# A nanobody at the surface of a helix-turn-helix regulator

The target was a helix-turn-helix transcriptional regulator from Staphylococcaceae.

Target sequence: MSVAIKKMAFKFSIVKKGWNVKQLAEQVPMDYVYLNKIINGKANPSDLMAIKIANALNVDVSEIFEMKEKV

Starting nanobody, numbered sequentially along the chain: EVQLVESGGGLVQPGGSLTLSCAASGSSFIISVMAWYRQAPGKKRELVAGITSNGRAYYMDSVKGRFTISRDNAKNSVYLQMNSLRAEDTAVYYCAAAGEIRPNSEGFLEYWGQGTLVTVSS

The predicted pose of the binder on its target:
């Protein structure tokens, strides 16, 4: 299963934390280049990765990712 | 090497309850995310619930309020309490765990159990 980022909700969440994208990548942790692809809609993370990202931002995963079942 | 073993599946009537268990072995670390997936016949595998090492839980909408995920970090075990079961909950349930990040990679090692069958039938 893959998920799609809610770009505006994500931007709000990271600004609330006071982090840049590199700091978020360190906190998850995850690869910075891959995180940038996700943020820009160039890659969709797995469900488990989406949960890790949301946990680092201290938000519910469905707030920043569209959790859809793939067809 | 992390190995996951599910248990607790079986046949249950609609409205009934069932508890699934998953034990992780071979990890010297507390696993950062553990989750339950399910796959019904003819359907793709879907995330049912996930839980972080800090206890933050996620649930798919259709199970929210009926299922509860929990974990025991000392045992690296994850549990799924399933209440108010419906026919559409019939599936093979898989335990999954997030492993270490792959260097210069778009992911991490994912570990999967072999599955436990849950059948909800009158």
């Amino acid at each position: 299963m893959s998920v799609a980022i809610k770009k505006m909700a994500f931007k709000f969440s990271i600004v609330k934390k006071g982090w840049n994208v590199k700091q978020l990548a360190e906190q998850v942790p995850m690869d910075y280049v891959y995180l940038n692809k996700i943020i820009n809609g160039k890659a969709n993370p797995s469900d488990l990765m989406a949960i890790k990202i949301a946990n680092a931002l201290n938000v519910d995963v469905s707030e920043i990712f569209e959790m859809k079942e793939k067809v | 090497e992390v190995q996951l073993v599910e248990s607790g599946g079986g046949l249950v009537q609609p409205g009934g309850s069932l508890t699934l268990s998953c034990a992780a072995s071979g990890s010297s670390f507390i696993i950062s995310v553990m989750a339950w997936y399910r796959q019904a016949p003819g359907k793709k595998r879907e995330l049912v619930a996930g839980i972080t090492s800090n206890g933050r839980a996620y649930y798919m909408d259709s199970v929210k309020g009926r299922f509860t995920i929990s974990r025991d970090n000392a045992k690296n075990s994850v549990y799924l309490q399933m209440n108010s079961l419906r026919a559409e909950d019939t599936a093979v349930y898989y335990c999954a765990a997030a492993g270490e990040i792959r260097p210069n990679s778009e992911g991490f090692l994912e570990y999967w159990g072999q599955g436990t069958l849950v059948t909800v039938s009158s």

No experiments were used; all structures and binding effects were computational predictions.

## CDR3 and its neighbouring loops

Judged against the starting nanobody, Phe108→Asp conferred improved predicted binding. In the binder's CDR3, Phe108 had rested against Leu48, Met49 and Lys52 on a target helix. Aspartate kept the Met49 contact and formed a hydrogen bond with target Ser46, which may have repaid the loss of hydrophobic surface. This variant became the working design.

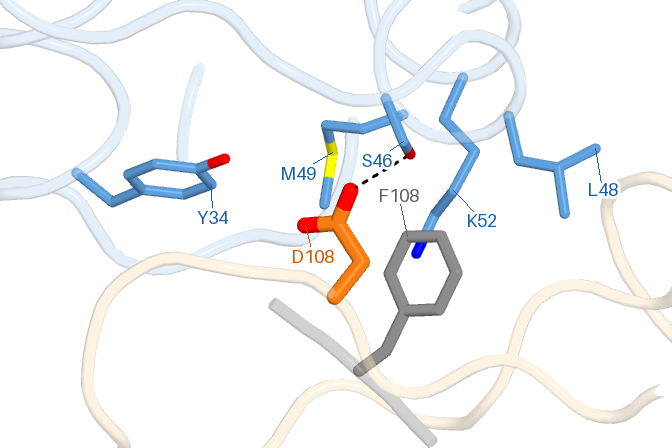
Phe108→Asp beside target Tyr34, Ser46, Leu48, Met49 and Lys52, with the old side chain gray, the new one orange and target residues blue. In every panel, a dashed line is a polar contact in that particular model; only those that persist from model to model count as bonds in the text.

Following Ser32→Gly in CDR1 and Ala98→Val in CDR3, the complex showed impaired predicted binding. Glycine gave up a faint contact with target Lys52, and position 98 switched from that lysine to target Leu48. Binder Tyr37 also gained contact with Leu48, but binder Arg56 lost its packing with target Val59 and salt bridge with Asp60, and binder Ile101 left target Pro29. The interface seemed to have shifted, though neither mutation could be singled out.

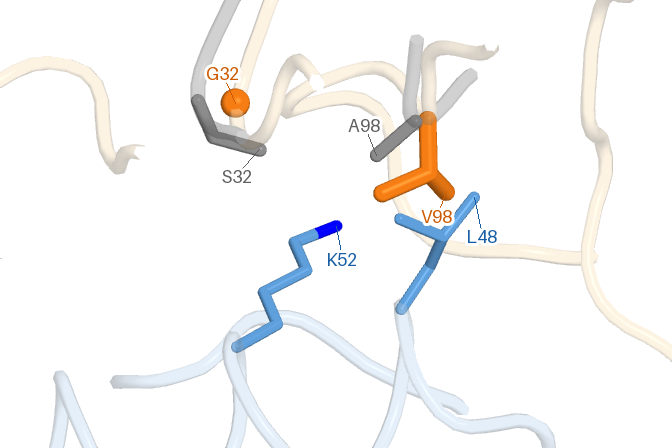
Ser32→Gly and Ala98→Val with target Leu48 and Lys52.

The modelled interaction between the target and the variant carrying Asn54→Ile and Tyr58→Asn suffered greatly. In CDR2, Asn54 had only grazed target Asn55, whereas Tyr58 had covered target Val61 and Met67. A small polar amide is a poor substitute for a ring on such a nonpolar patch, but the variant could not be placed reliably on the target, and either mutation might have been responsible.

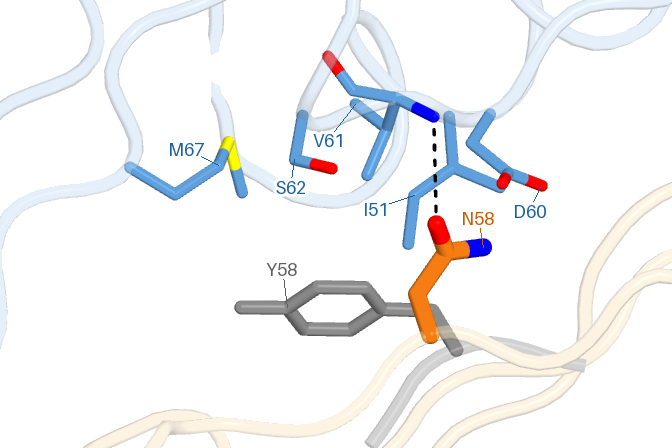
Tyr58→Asn near target Ile51, Asp60, Val61, Ser62 and Met67.

Versus the working design, the Asp108→Thr variant was predicted to be the weaker binder. Threonine only brushed target Ser46, Met49 and Lys52, losing aspartate's hydrogen bond and packing, and binder Ile101 lost contact with target Pro29. Being small and polar was apparently not enough here.

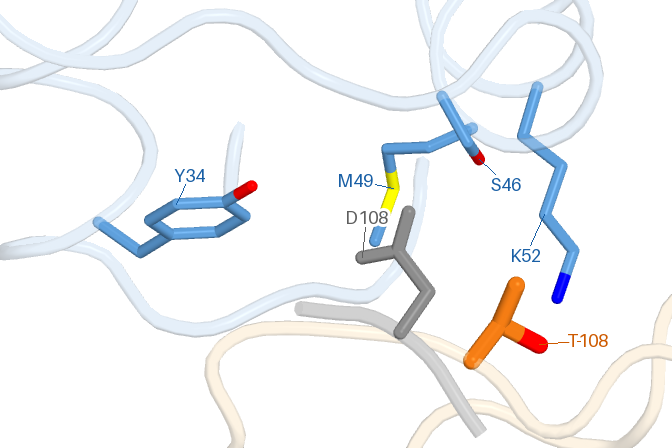
Asp108→Thr with target Tyr34, Ser46, Met49 and Lys52.

Judged against the working design, Ala96→Leu with Ile101→Thr conferred greatly diminished predicted binding. Within CDR3, Ala96 had scarcely reached target Leu48, while Ile101 had lain against Pro29 and Met30 in a target loop. No dependable model of the complex emerged. Crowding by leucine and the arrival of a hydroxyl at a hydrophobic contact were both plausible causes.

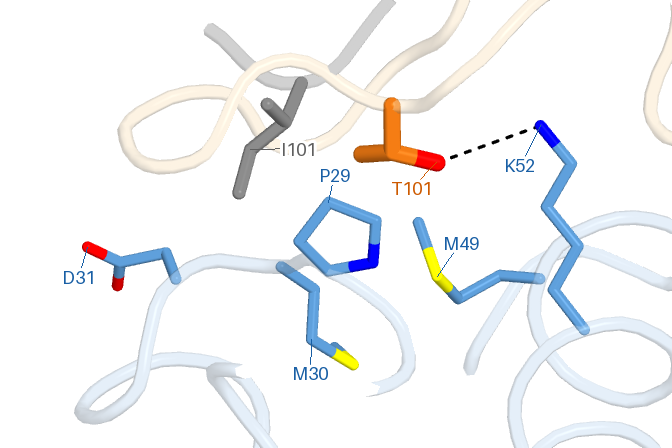
Ile101→Thr near target Pro29, Met30, Asp31, Met49 and Lys52.

Following Glu106→Trp in CDR3, the complex showed impaired predicted binding. Glutamate had packed against target Tyr34 and Lys37 and formed a salt bridge with the lysine; tryptophan lay against target Asp31 instead. Binder Thr52 gained a hydrogen bond to target Asn55, while binder Ile101 lost target Pro29. The neutral ring probably could not make up for the missing charge pair.

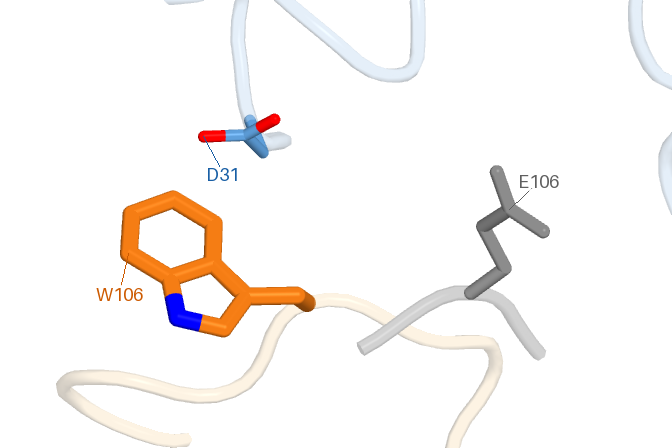
Glu106→Trp beside target Asp31, with the old binder laid onto the new pose.

The computed interaction between the target and the Asp108→Trp variant suffered. Tryptophan gave up the hydrogen bond to target Ser46 and spread over target Val28, Met30, Met49 and Lys52, while binder Tyr37 gained contact with target Leu48. Broader packing did not help, perhaps because so large a ring was awkward to accommodate. The working design kept Asp108.

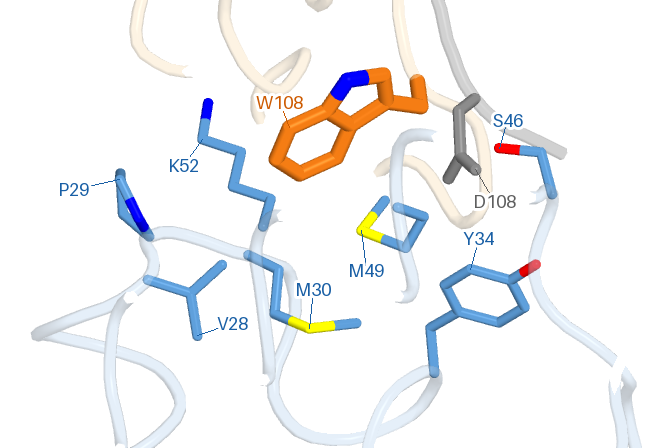
Asp108→Trp among target Val28, Pro29, Met30, Tyr34, Ser46, Met49 and Lys52.

## CDR2 and the target surface from Asn55 to Met67

Versus the working design, the Thr52→Ile variant was predicted to be a far weaker binder. Threonine had sat against Asn55 on the target helix. With isoleucine, no binding arrangement could be trusted, so any explanation was an inference: a bulkier, wholly nonpolar side chain may have crowded the target's polar amide.

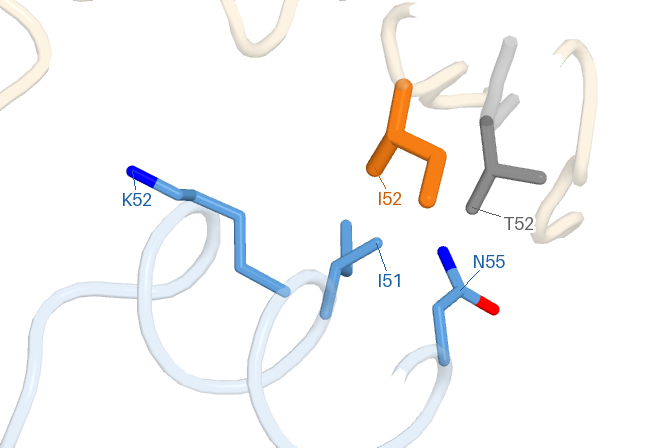
Thr52→Ile with target Ile51, Lys52 and Asn55.

Judged against the working design, Arg56→Ser conferred sharply diminished predicted binding. Arginine had engaged a target loop through a hydrogen bond to Asn58, packing against Val59 and a salt bridge with Asp60. Serine made no lasting contact, presumably because it had neither the reach nor the positive charge.

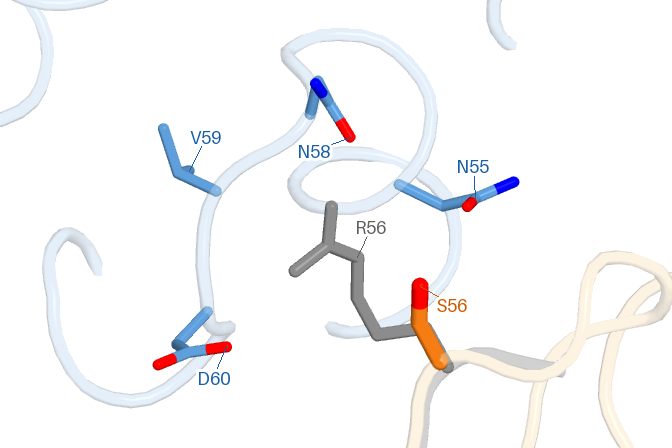
Arg56→Ser with target Asn55, Asn58, Val59 and Asp60.

Following Arg56→Lys, the complex showed impaired predicted binding, though less severely than with serine. Lysine kept a hydrogen bond to target Asn58 and added one to the backbone of Val59, but lost the packing and the Asp60 salt bridge. Charge alone seemed insufficient; arginine's flat guanidinium group can serve several partners at once more readily than lysine's amine.

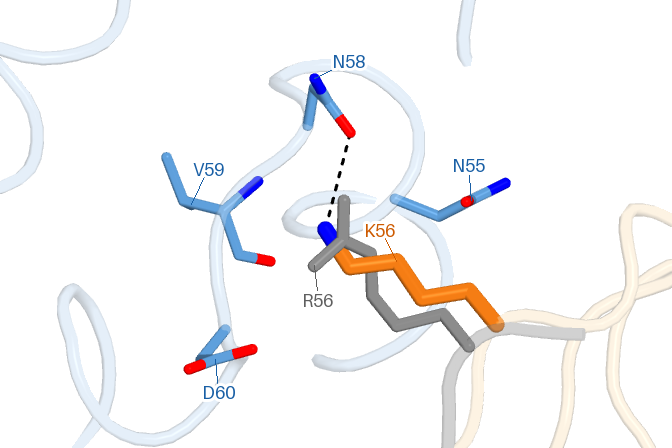
Arg56→Lys with target Asn55, Asn58, Val59 and Asp60.

The modelled interaction between the target and the Tyr58→Leu variant suffered. Leucine stayed against target Val61 but exchanged Met67, on a target strand, for Ile51 on the helix. The contact remained hydrophobic, which suggested that the reach or flat face of tyrosine mattered as well.

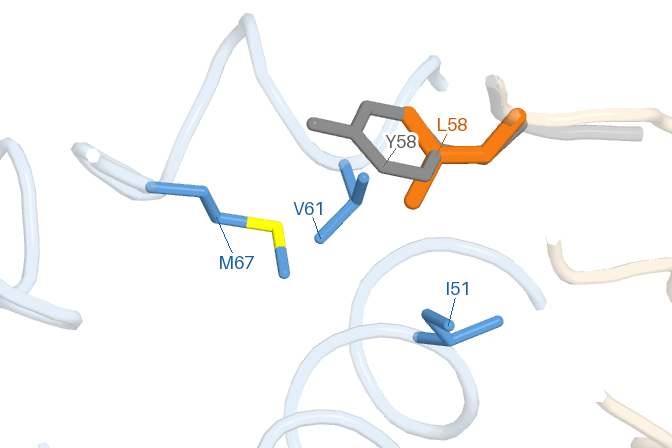
Tyr58→Leu beside target Ile51, Val61 and Met67.

## Along the target helix from Asp47 to Asn55

Versus the working design, the Ser32→Glu variant was expected to be the weaker binder. Serine in CDR1 had only skimmed target Lys52, and glutamate packed against it without forming a salt bridge. These contacts did not explain the decline, but they showed that neighbouring opposite charges need not pair.

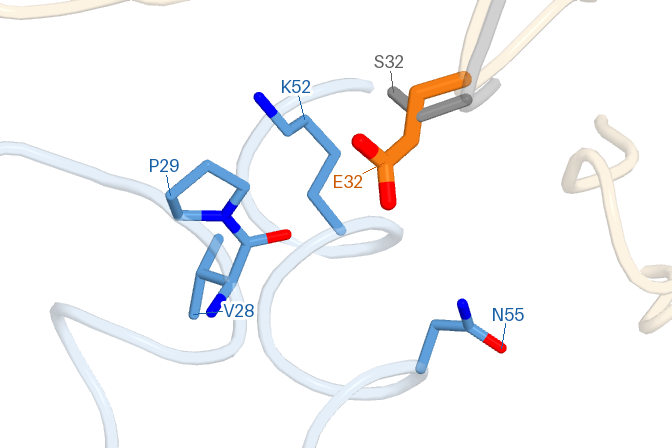
Ser32→Glu near target Val28, Pro29, Lys52 and Asn55.

Judged against the working design, Glu110→Leu in CDR3 conferred greatly diminished predicted binding. Glutamate had formed a hydrogen bond with target Ser46, just before the helix, while leaning on target Leu48. The variant had no reliable placement. Leucine could in principle have supplied packing, so the loss of the polar group was a likely cause.

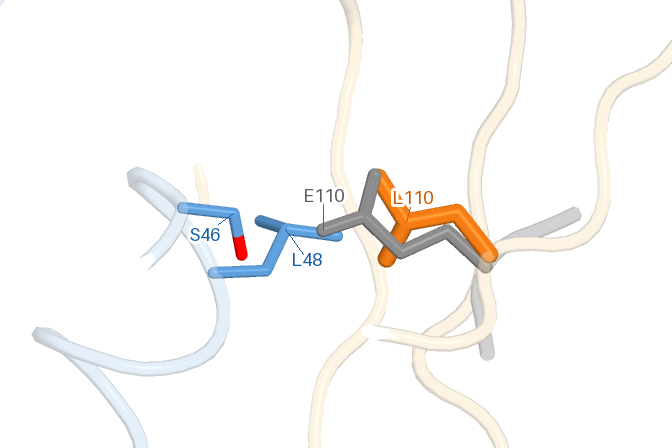
Glu110→Leu with target Ser46 and Leu48.

Following Ala97→Met at the base of CDR3, the complex showed impaired predicted binding. Both side chains made only glancing contact with target Leu48, and the differences lay elsewhere. Binder Arg56 lost its salt bridge with target Asp60, binder Asp108 left target Met49, and framework Glu46 approached the like charge of target Glu69. The extra bulk may have altered how the nanobody sat.

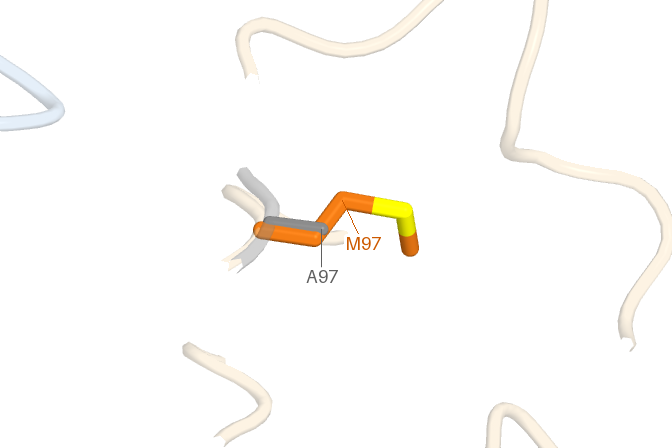
Ala97→Met, with no target residue close enough to be drawn.

The predicted interaction between the target and the Thr52→Gly variant benefited. Glycine hardly reached target Asn55, against which threonine had packed, but its CDR2 neighbours took over. Binder Ser53 formed backbone and side-chain hydrogen bonds to Asn55, and the backbone of binder Asn54 bonded to it too, although binder Ile101 lost target Pro29. Removing the side chain probably let CDR2 settle around the amide, a reading consistent with the poor result for isoleucine. Gly52 joined Asp108 in the working design.

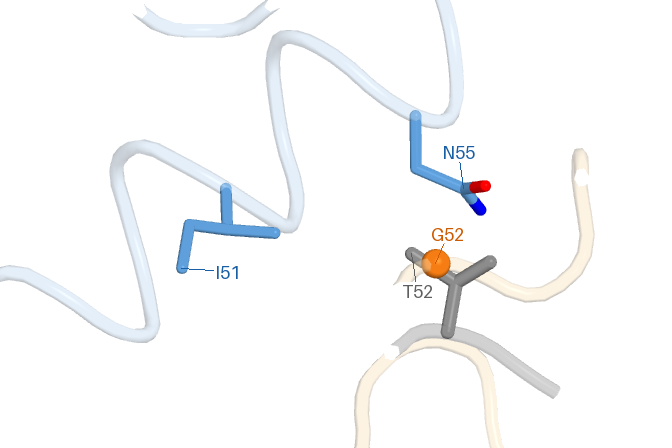
Thr52→Gly beside target Ile51 and Asn55.

## The target surface from Pro29 to Asn58

Versus the updated working design, the variant carrying Ile101→Val and Asp108→Phe was predicted to be the stronger binder. Ile101 had by then been lying against target Met30 and Asp31; valine instead met the nonpolar pair Pro29 and Met30. Asp108 had been touching target Met49 and forming a salt bridge with Lys52, whereas phenylalanine covered Leu48, Met49 and Lys52. That target lysine gained a hydrogen bond with binder Ser32 and lost one with the backbone of binder Gly99.

Both mutations were carried forward, returning position 108 to its starting residue. Since aspartate had earlier outranked phenylalanine, either the preference depended on the surrounding sequence or valine outweighed a cost at 108. The paired change could not distinguish these possibilities.

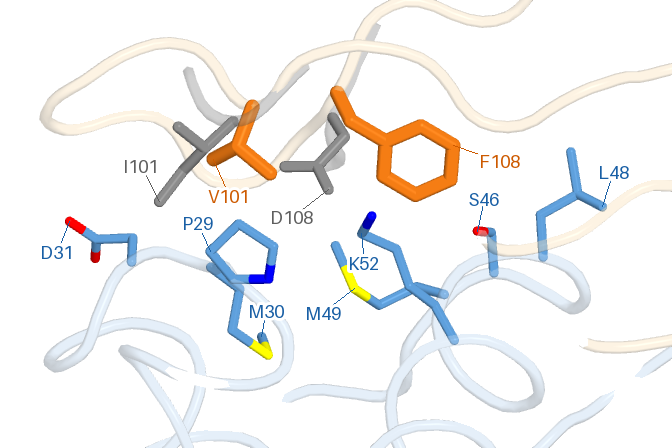
Ile101→Val and Asp108→Phe among target Pro29, Met30, Asp31, Ser46, Leu48, Met49 and Lys52.

Judged against that working design, Asn54→Asp with Glu106→Asp conferred greatly diminished predicted binding. Binder Asn54 had been hydrogen-bonded to target Asn55 and Asn58, while binder Glu106 had rested on target Tyr34 and paired with Lys37. The variant gave no trustworthy complex. Aspartate removed a hydrogen-bond donor at 54 and shortened the acid's reach at 106; either or both may have mattered, and neither was kept.

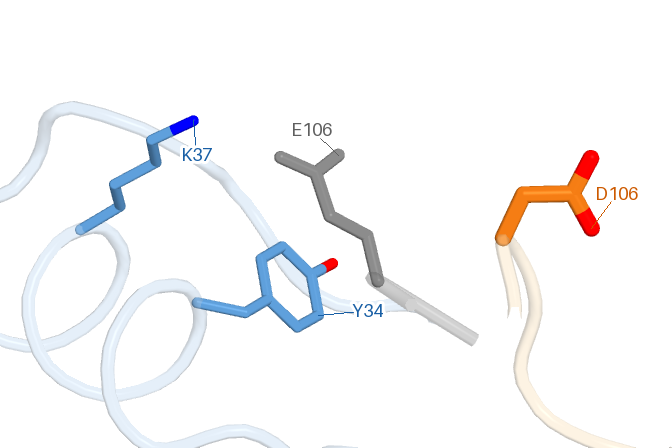
Glu106→Asp beside target Tyr34 and Lys37, with the variant laid onto the earlier design's pose.

## The interface as a whole

The best design differed from the start by Thr52→Gly and Ile101→Val. It was predicted to bind far better, with moderate confidence in the modelled interface.

Final nanobody: EVQLVESGGGLVQPGGSLTLSCAASGSSFIISVMAWYRQAPGKKRELVAGIGSNGRAYYMDSVKGRFTISRDNAKNSVYLQMNSLRAEDTAVYYCAAAGEVRPNSEGFLEYWGQGTLVTVSS

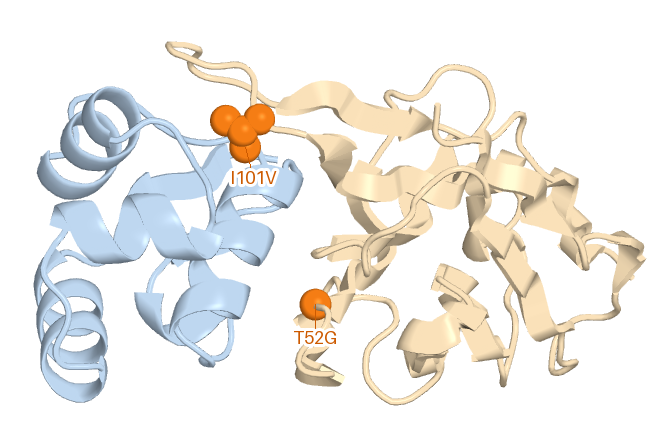
The whole final complex, with the target pale blue, the binder pale orange and side chains that differ from the start as orange spheres.

In CDR2, the predictions favored glycine at 52, with Ser53 and Asn54 free to form hydrogen bonds with target Asn55. They preferred arginine at 56 for the target loop from Asn58 to Asp60, and aromatic tyrosine at 58 over target Val61 and Met67.

In CDR3, they favored glutamate at 106 for target Tyr34 and Lys37, and at 110 beside target Leu48, although its Ser46 hydrogen bond was absent from the final model. Compact, nonpolar Val101 against target Pro29 and Met30 was favored together with Phe108 on the helix, while Asp108 had suited the starting sequence. Binder Val33, Tyr37 and Leu47 also met that helix but were never varied.

The predictions argued against added bulk at binder positions 52 and 97, glutamate at 32, threonine or tryptophan at 108, hydrophobic replacements for the glutamates at 106 and 110, and even such modest substitutions as lysine for Arg56 or leucine for Tyr58.